# Residue swaps in a minibinder against a RidA family protein

Target, a RidA family protein: MERRTIASGTEWESAAGYSRAVRVGPHVTISGTTTTDADGEVVAGEAYAQTARAIANVESALAEAGAELADVVRTRMYVTDIEKWEAIGGAHAEAFGEIRPATTMVEVSRLIAPELCVEIEADAIVAGATEDADDTDGCDHDEYSGGSAGEDADGIH

Starting minibinder: GRVRIYIEYDEKTDTFYIPVAVEFEGPGVVIVEIEAEELRKLGYTPEEVAEVLRELVEEVESHEELKELAEKWFKERGVKVKVEVYEFRR

Predicted structure:
């Protein structure tokens, strides 16, 4: 399966050897994500606001990898104050309430910047992204959906 | 749809954050950020602002319309706010 990395363009990715996201075939993994804005600044706010912003940033990274929130199967939330779980969970539910990924929330003693309340990582699996990797084997199956294999729209990778 | 409103306060910046979570065509949240000094000018508690926002939800059909209506409501009363919208596509 082809492996693709998505970068956010920061020097720290190269220096520390990590990517914003990695895609291998249908599988997408999103690195820990916070409320950082486009200039790399941490945007202030409390638990709900930071969670909503972090999830919006996860959605943007998924889109760069050819995925959507609906493809997310796993979220992990690292928080600095577990007593705020209702606000954090509320923001998570607003984005994922119909998607319902497998989820973890745990308290950590601190995140990389002291104003951060939450950091979120996510895993996605893009259904229907298995392509014929090229091959002519004309696999014949399927009448199940009548149009399957010829997917063209480049759904990509 | 169902409306959920939260009130959060950041002591370091003396600022309230009031997320209004509501579904229109899709799920999303409108977050009103207002400094405590601006609330004092308005003469409202954060809870009273939340109730105003709940009423404004009934007048609109989208998160962007809610943002615009809220901005207008505060501007008409001489109060400075920041309003953000996050919409989640499923």
């Amino acid at each position: 399966m082809e492996r693709r990395t998505i970068a956010s363009g920061t020097e720290w990715e190269s220096a520390a050897g990590y990517s914003r996201a990695v895609r291998v075939g249908p599988h997408v993994t999103i690195s820990g994500t916070t409320t950082t804005d486009a200039d790399g600044e941490v945007v202030a706010g409390e638990a709900y606001a930071q969670t909503a912003r972090a999830i919006a940033n996860v959605e943007s990274a998924l889109a760069e990898a050819g995925a959507e929130l609906a493809d997310v199967v796993r979220t992990r939330m690292y928080v600095t104050d577990i007593e705020k779980w209702e606000a954090i969970g509320g923001a998570h539910a607003e984005a994922f309430g119909e998607i319902r990924p497998a989820t973890t929330m745990v308290e950590v003693s601190r995140l990389i910047a002291p104003e951060l309340c939450v950091e979120i990582e996510a895993d996605a699996i893009v259904a229907g992204a298995t392509e014929d990797a090229d091959d002519t084997d004309g696999c014949d199956h399927d009448e199940y959906s009548g149009g399957s294999a010829g997917e063209d729209a480049d759904g990509i990778h | 749809g169902r409306v959920r409103i939260y009130i959060e306060y950041d002591e370091k910046t003396d600022t309230f954050y009031i997320p209004v979570a509501v579904e229109f065509e899709g799920p999303g949240v409108v977050i009103v950020e207002i400094e405590a000094e601006e609330l004092r000018k308005l003469g409202y508690t954060p809870e009273e602002v939340a109730e105003v926002l709940r009423e404004l939800v009934e007048e609109v059909e989208s998160h962007e319309e809610l943002k615009e209506l809220a901005e207008k409501w505060f501007k008409e009363r001489g109060v400075k706010v920041k309003v953000e919208v996050y919409e989640f596509r499923r």

All structures and binding effects here are predictions, and experiments might show something different.

## Ala21Arg

Following Ala21Arg, the complex is predicted to be far less stable, and the starting design remains the parent, the best design so far. Ala21, on the binder's second strand, rests against target Glu94, whereas the mutant cannot be placed reliably on the target. Arginine could in principle pair with that glutamate, but probably lacks the room.

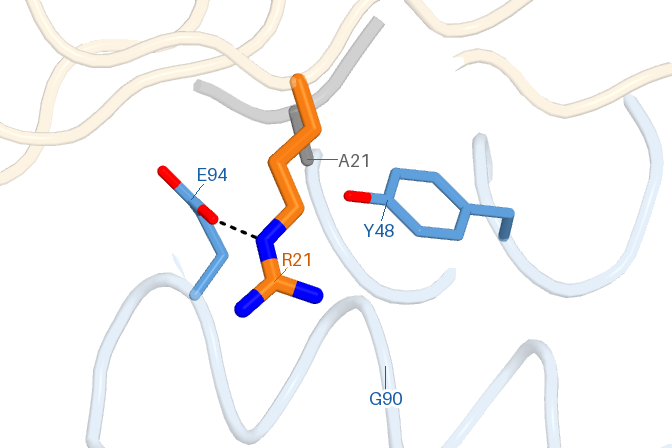
Ala21Arg, with the old side chain in gray, the new one in orange, and target Tyr48, Gly90 and Glu94 in blue. Here and below, any dashes link polar atoms that lie close in one sampled model; only those that persist from model to model count as bonds in the text.

## Thr45Asn

The modelled interaction between the target and the Thr45Asn mutant is essentially unaffected, so the parent stays. Neither polar side chain at this binder loop position makes lasting contact with the target.

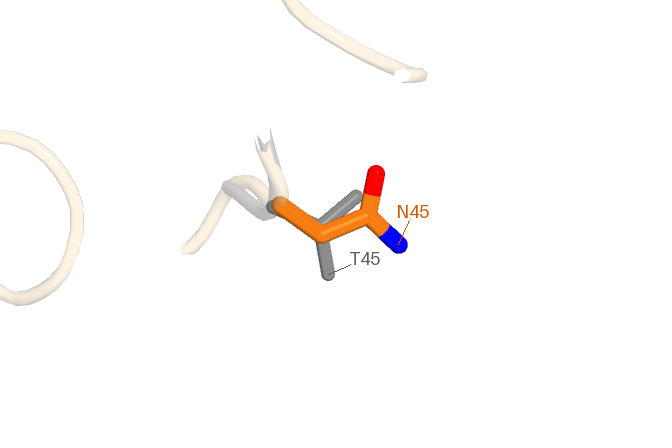
Thr45Asn, with no target residue near enough to draw.

## Phe88Met

With Phe88Met, the binder is expected to bind far more weakly, and the swap is dropped. Phe88, on the fourth strand, lies among target Ile55, Ala56, Leu69, Glu94 and Ala95; with methionine, no dependable binding arrangement emerges. Both residues are hydrophobic, which suggests that this largely nonpolar patch also needs the breadth and rigidity of a ring.

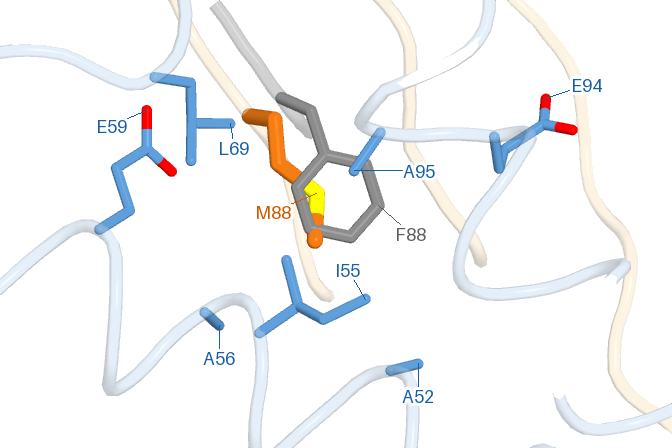
Phe88Met among target residues including Ile55, Ala56, Leu69 and Ala95.

## Tyr6Ile

After Tyr6Ile, the computed complex is about equally stable, and the parent is retained. On the first strand, Tyr6 touches target Tyr48 and Ala87, while isoleucine reaches only Tyr48. Binder Pro27 and Gly28 lose their hold on target Glu94, but binder Glu8 gains a hydrogen bond to the backbone of target Ala49, perhaps compensating.

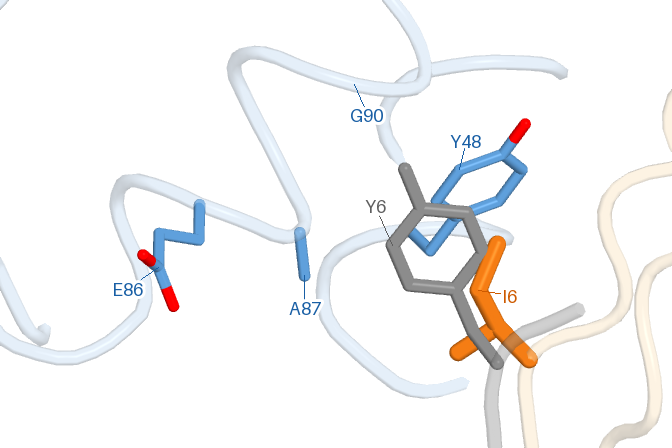
Tyr6Ile beside target Tyr48, Glu86, Ala87 and Gly90.

## Tyr6His

Tyr6His leaves the predicted interaction much as it was and is not kept. Histidine likewise holds target Tyr48 and gives up Ala87. The surrounding shifts match those of isoleucine, with binder Val29 also meeting target Glu94. The full reach of tyrosine appears unnecessary.

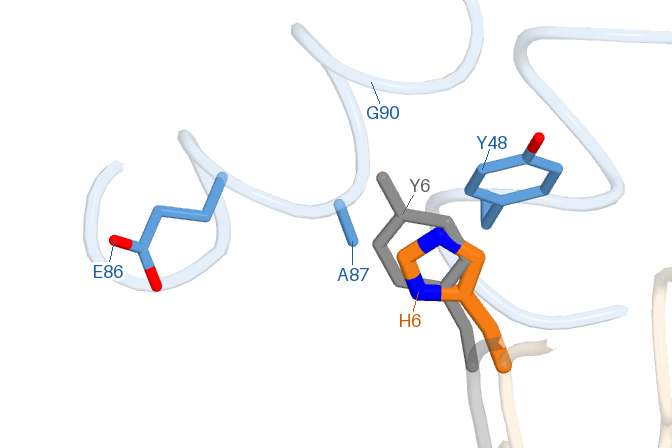
Tyr6His beside target Tyr48, Glu86, Ala87 and Gly90.

## Pro19Asn

Following Pro19Asn, the binder is predicted to bind more strongly, and this mutant becomes the parent. Both residues lie against target Tyr48 from the second strand. Elsewhere, binder Glu8 gains the hydrogen bond to target Ala49, and binder Val29 replaces Pro27 and Gly28 against target Glu94.

The same shifts accompany Tyr6His without benefit, so the contacts do not explain the gain. Possibly the strand sits better without proline, which restricts the backbone and lacks an amide hydrogen.

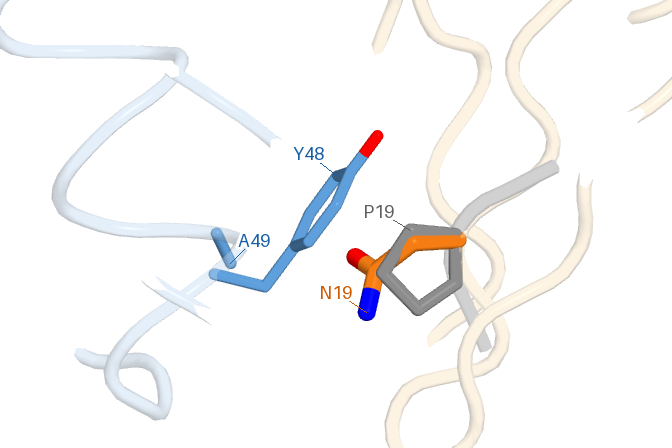
Pro19Asn next to target Tyr48 and Ala49.

## Asn19Asp

With Asn19Asp, the modelled complex is far less stable, so Asn19 stays. Aspartate still touches target Tyr48, while binder Tyr6 loses target Ala87 and binder Arg89 gains a salt bridge to target Glu59. These changes hardly account for so large a loss. Since the side chains are similar in shape, charge is the likelier cause: the new carboxylate may be repelled by target Glu46 and the binder's own Glu8.

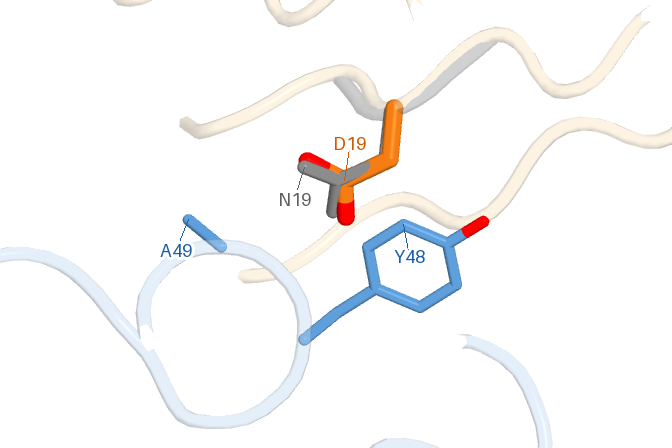
Asn19Asp next to target Tyr48 and Ala49.

## Glu8Ala

The predicted interaction benefits from Glu8Ala, which joins Asn19 in the new parent. Glu8, on the first strand, contacts target Glu46 and Tyr48 and hydrogen-bonds to the backbone of Ala47, Tyr48 and Ala49. Alanine keeps only the contact with Glu46. However, binder Asn19 now hydrogen-bonds to that glutamate, binder Asp10 no longer lies close to it, and binder Tyr17 reaches target Ala49.

Less crowding of negative charge around target Glu46, together with the new contacts, plausibly outweighs the lost hydrogen bonds.

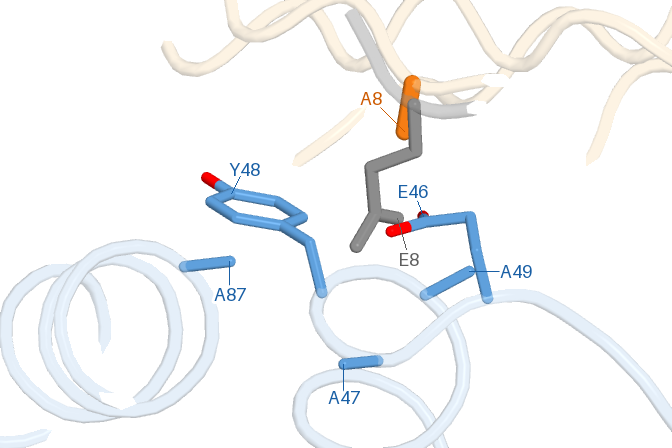
Glu8Ala with target Glu46, Ala47, Tyr48, Ala49 and Ala87.

## Arg89Asn

After Arg89Asn, the binder is expected to bind about as strongly as before, and the parent stands. This loop residue keeps its backbone hydrogen bond to target Glu59, and asparagine adds a side-chain bond to the same partner. That bond may do little more than replace one to water.

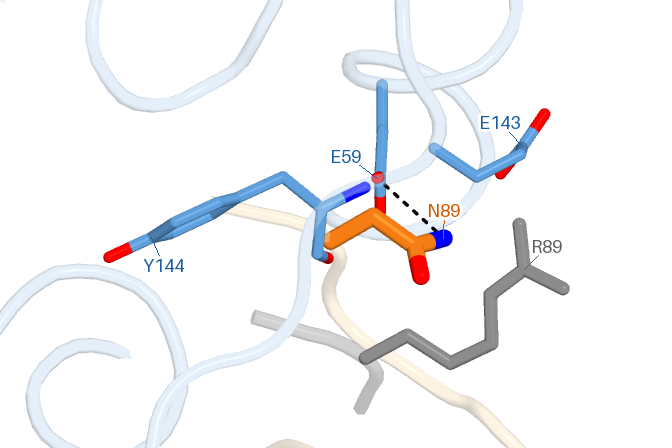
Arg89Asn with target Glu59, Glu143 and Tyr144.

## Glu84Asp

Glu84Asp gives a complex of similar computed stability and is not adopted. On the fourth strand, Glu84 forms a salt bridge with target Arg53, which the shorter aspartate does not maintain. Either the bridge is worth little, or a new one between binder Arg89 and target Glu59 offsets its loss.

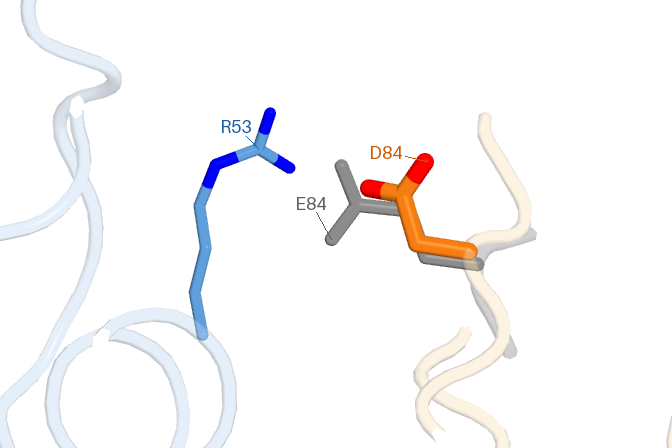
Glu84Asp with target Arg53.

## Tyr86Asn

The modelled interaction with the Tyr86Asn mutant is largely unaffected, leaving the parent in place. Tyr86, also on the fourth strand, hydrogen-bonds to target Arg53 and lies against it and Ala56. Asparagine loses the bond but touches both residues and Ala52.

Binder Arg89 also loses its backbone bond to target Glu59. New contacts may balance these losses: binder Val29 meets target Ala52, while target Arg53 gains packing from binder Ile31 and a salt bridge from binder Glu33.

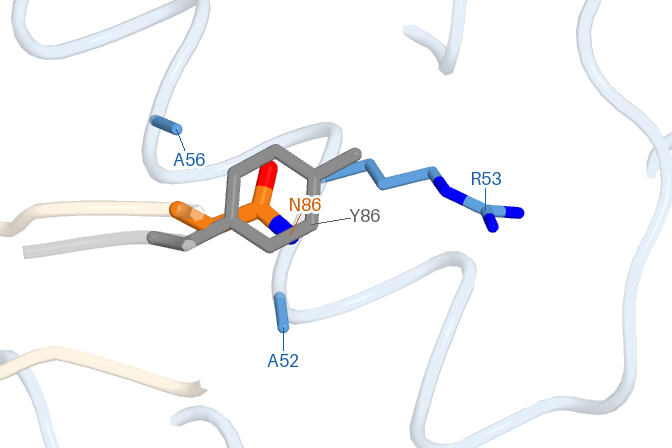
Tyr86Asn against target Ala52, Arg53 and Ala56.

## Tyr6Asn

Following Tyr6Asn, predicted binding is about as strong as before, and the parent keeps tyrosine. Asparagine retains target Tyr48 and loses Ala87, as isoleucine and histidine do in the starting design. Agreement among such different side chains suggests that the Ala87 contact is dispensable.

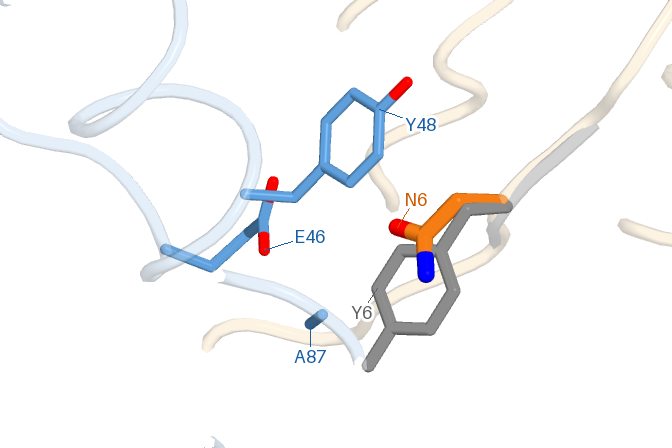
Tyr6Asn with target Glu46, Tyr48 and Ala87.

## Asp10Glu

With Asp10Glu, the complex is predicted to be about equally stable, and the swap is set aside. Asp10, on the first strand, only grazes target Gly45, whereas the longer glutamate settles against it. Binder Glu23 also ceases to lie near the like charge of target Glu98, but neither change brings an evident advantage.

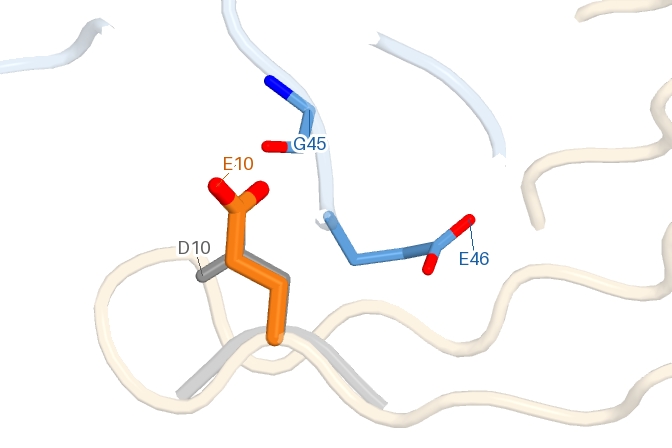
Asp10Glu near target Gly45 and Glu46.

## Phe88Tyr

The computed interaction scarcely changes with Phe88Tyr, so phenylalanine stays. Tyrosine preserves the packing against target Ile55, Ala56, Leu69, Glu94 and Ala95, and trades the parent's packing on target Ala52 for a hydrogen bond to its backbone. Set beside the methionine result, this points to the aromatic ring as the important feature.

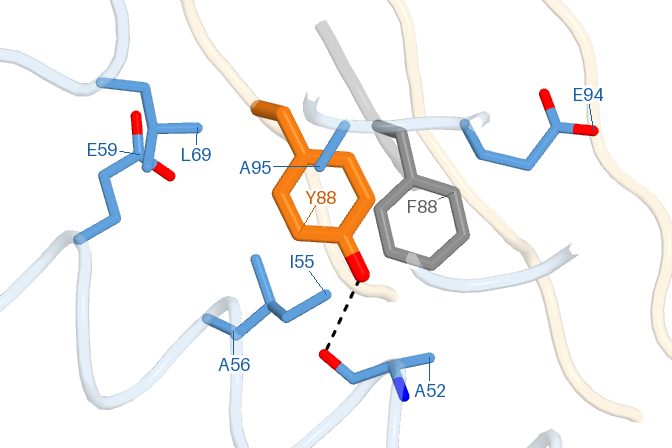
Phe88Tyr among target residues including Ala52, Ile55, Leu69 and Ala95.

## Asn19Gln

The Asn19Gln mutant is expected to bind about as strongly as the parent and does not replace it. Glutamine keeps the hydrogen bond to target Glu46 and the contact with Tyr48, adding a bond to the backbone of Ala49. Either neutral amide thus seems to serve, consistent with charge being the difficulty for aspartate.

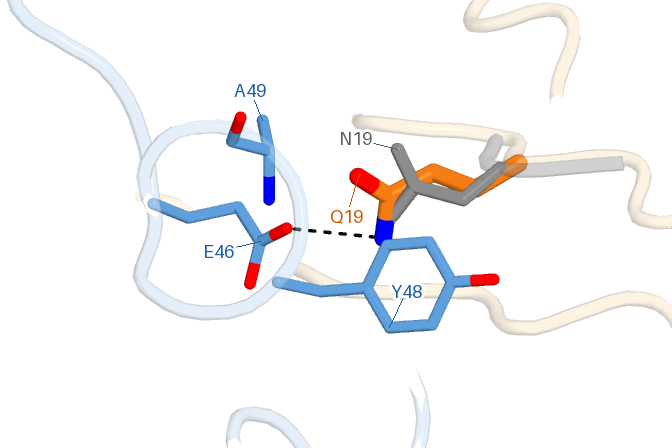
Asn19Gln with target Glu46, Tyr48 and Ala49.

## Arg90His

Following Arg90His, the modelled complex is about as stable, and the parent is unchanged. At the binder's end, Arg90 touches target Ile99 and forms a salt bridge with Glu98, while histidine has no persistent partner.

Elsewhere, binder Glu33 pairs with target Arg53, binder Lys82 brings a like charge near that arginine, and binder Glu23 no longer sits near target Glu98. These electrostatic changes may roughly cancel.

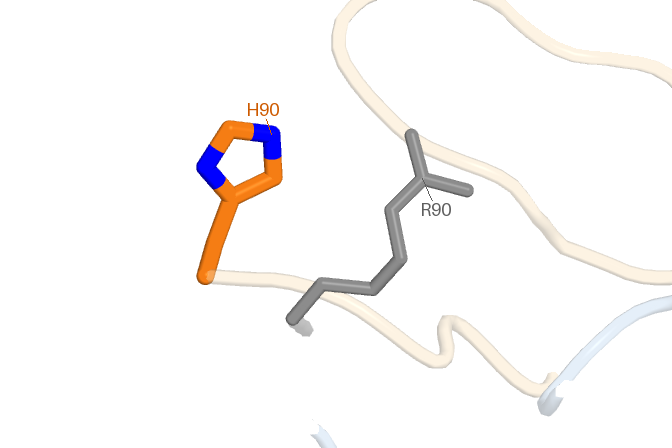
Arg90His, with the old binder superimposed on the new pose and no target residue near enough to draw.

## Tyr17Arg

The predicted interaction suffers greatly with Tyr17Arg, and the swap is rejected. From the second strand, Tyr17 spans target Gly45 and Glu46 in a loop and Ala49 in the adjoining helix. Arginine keeps the loop contacts but loses Ala49, and forms no salt bridge with Glu46. A flat ring probably covers this junction better than a flexible, charged chain.

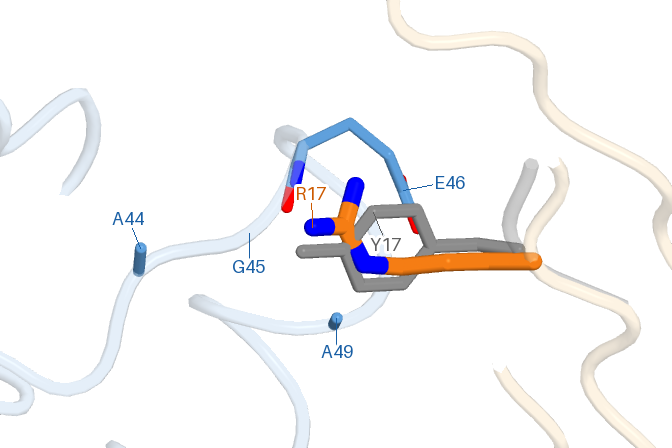
Tyr17Arg against target Ala44, Gly45, Glu46 and Ala49.

## Glu8Ala with Pro19Asn

The best design carries Glu8Ala and Pro19Asn. Its interface is modelled with confidence, and it is predicted to bind far better than the starting design.

Final sequence: GRVRIYIAYDEKTDTFYINVAVEFEGPGVVIVEIEAEELRKLGYTPEEVAEVLRELVEEVESHEELKELAEKWFKERGVKVKVEVYEFRR

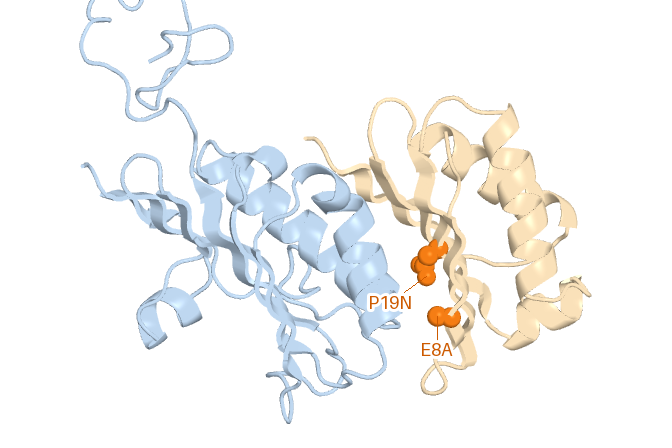
The final complex, with the target in pale blue, the binder in pale orange, and the side chains changed by Glu8Ala and Pro19Asn as orange spheres.

The predictions favor a binder anchored in two regions. One is the nonpolar patch around target Ile55, Leu69 and Ala95, which takes phenylalanine or tyrosine at binder position 88. The other runs from target Gly45 to Ala49 and favors tyrosine at binder position 17, a neutral amide at 19, and alanine over glutamate at 8. Binder position 21, facing target Glu94, is probably best kept small.

Binder positions 6, 10, 45, 84, 86, 89 and 90 tolerate the swaps tried, even where hydrogen bonds or salt bridges come and go. The predictions argue against methionine at 88, negative charge at 8 or 19, and arginine at 17 or 21, however inviting the neighboring target glutamates may look.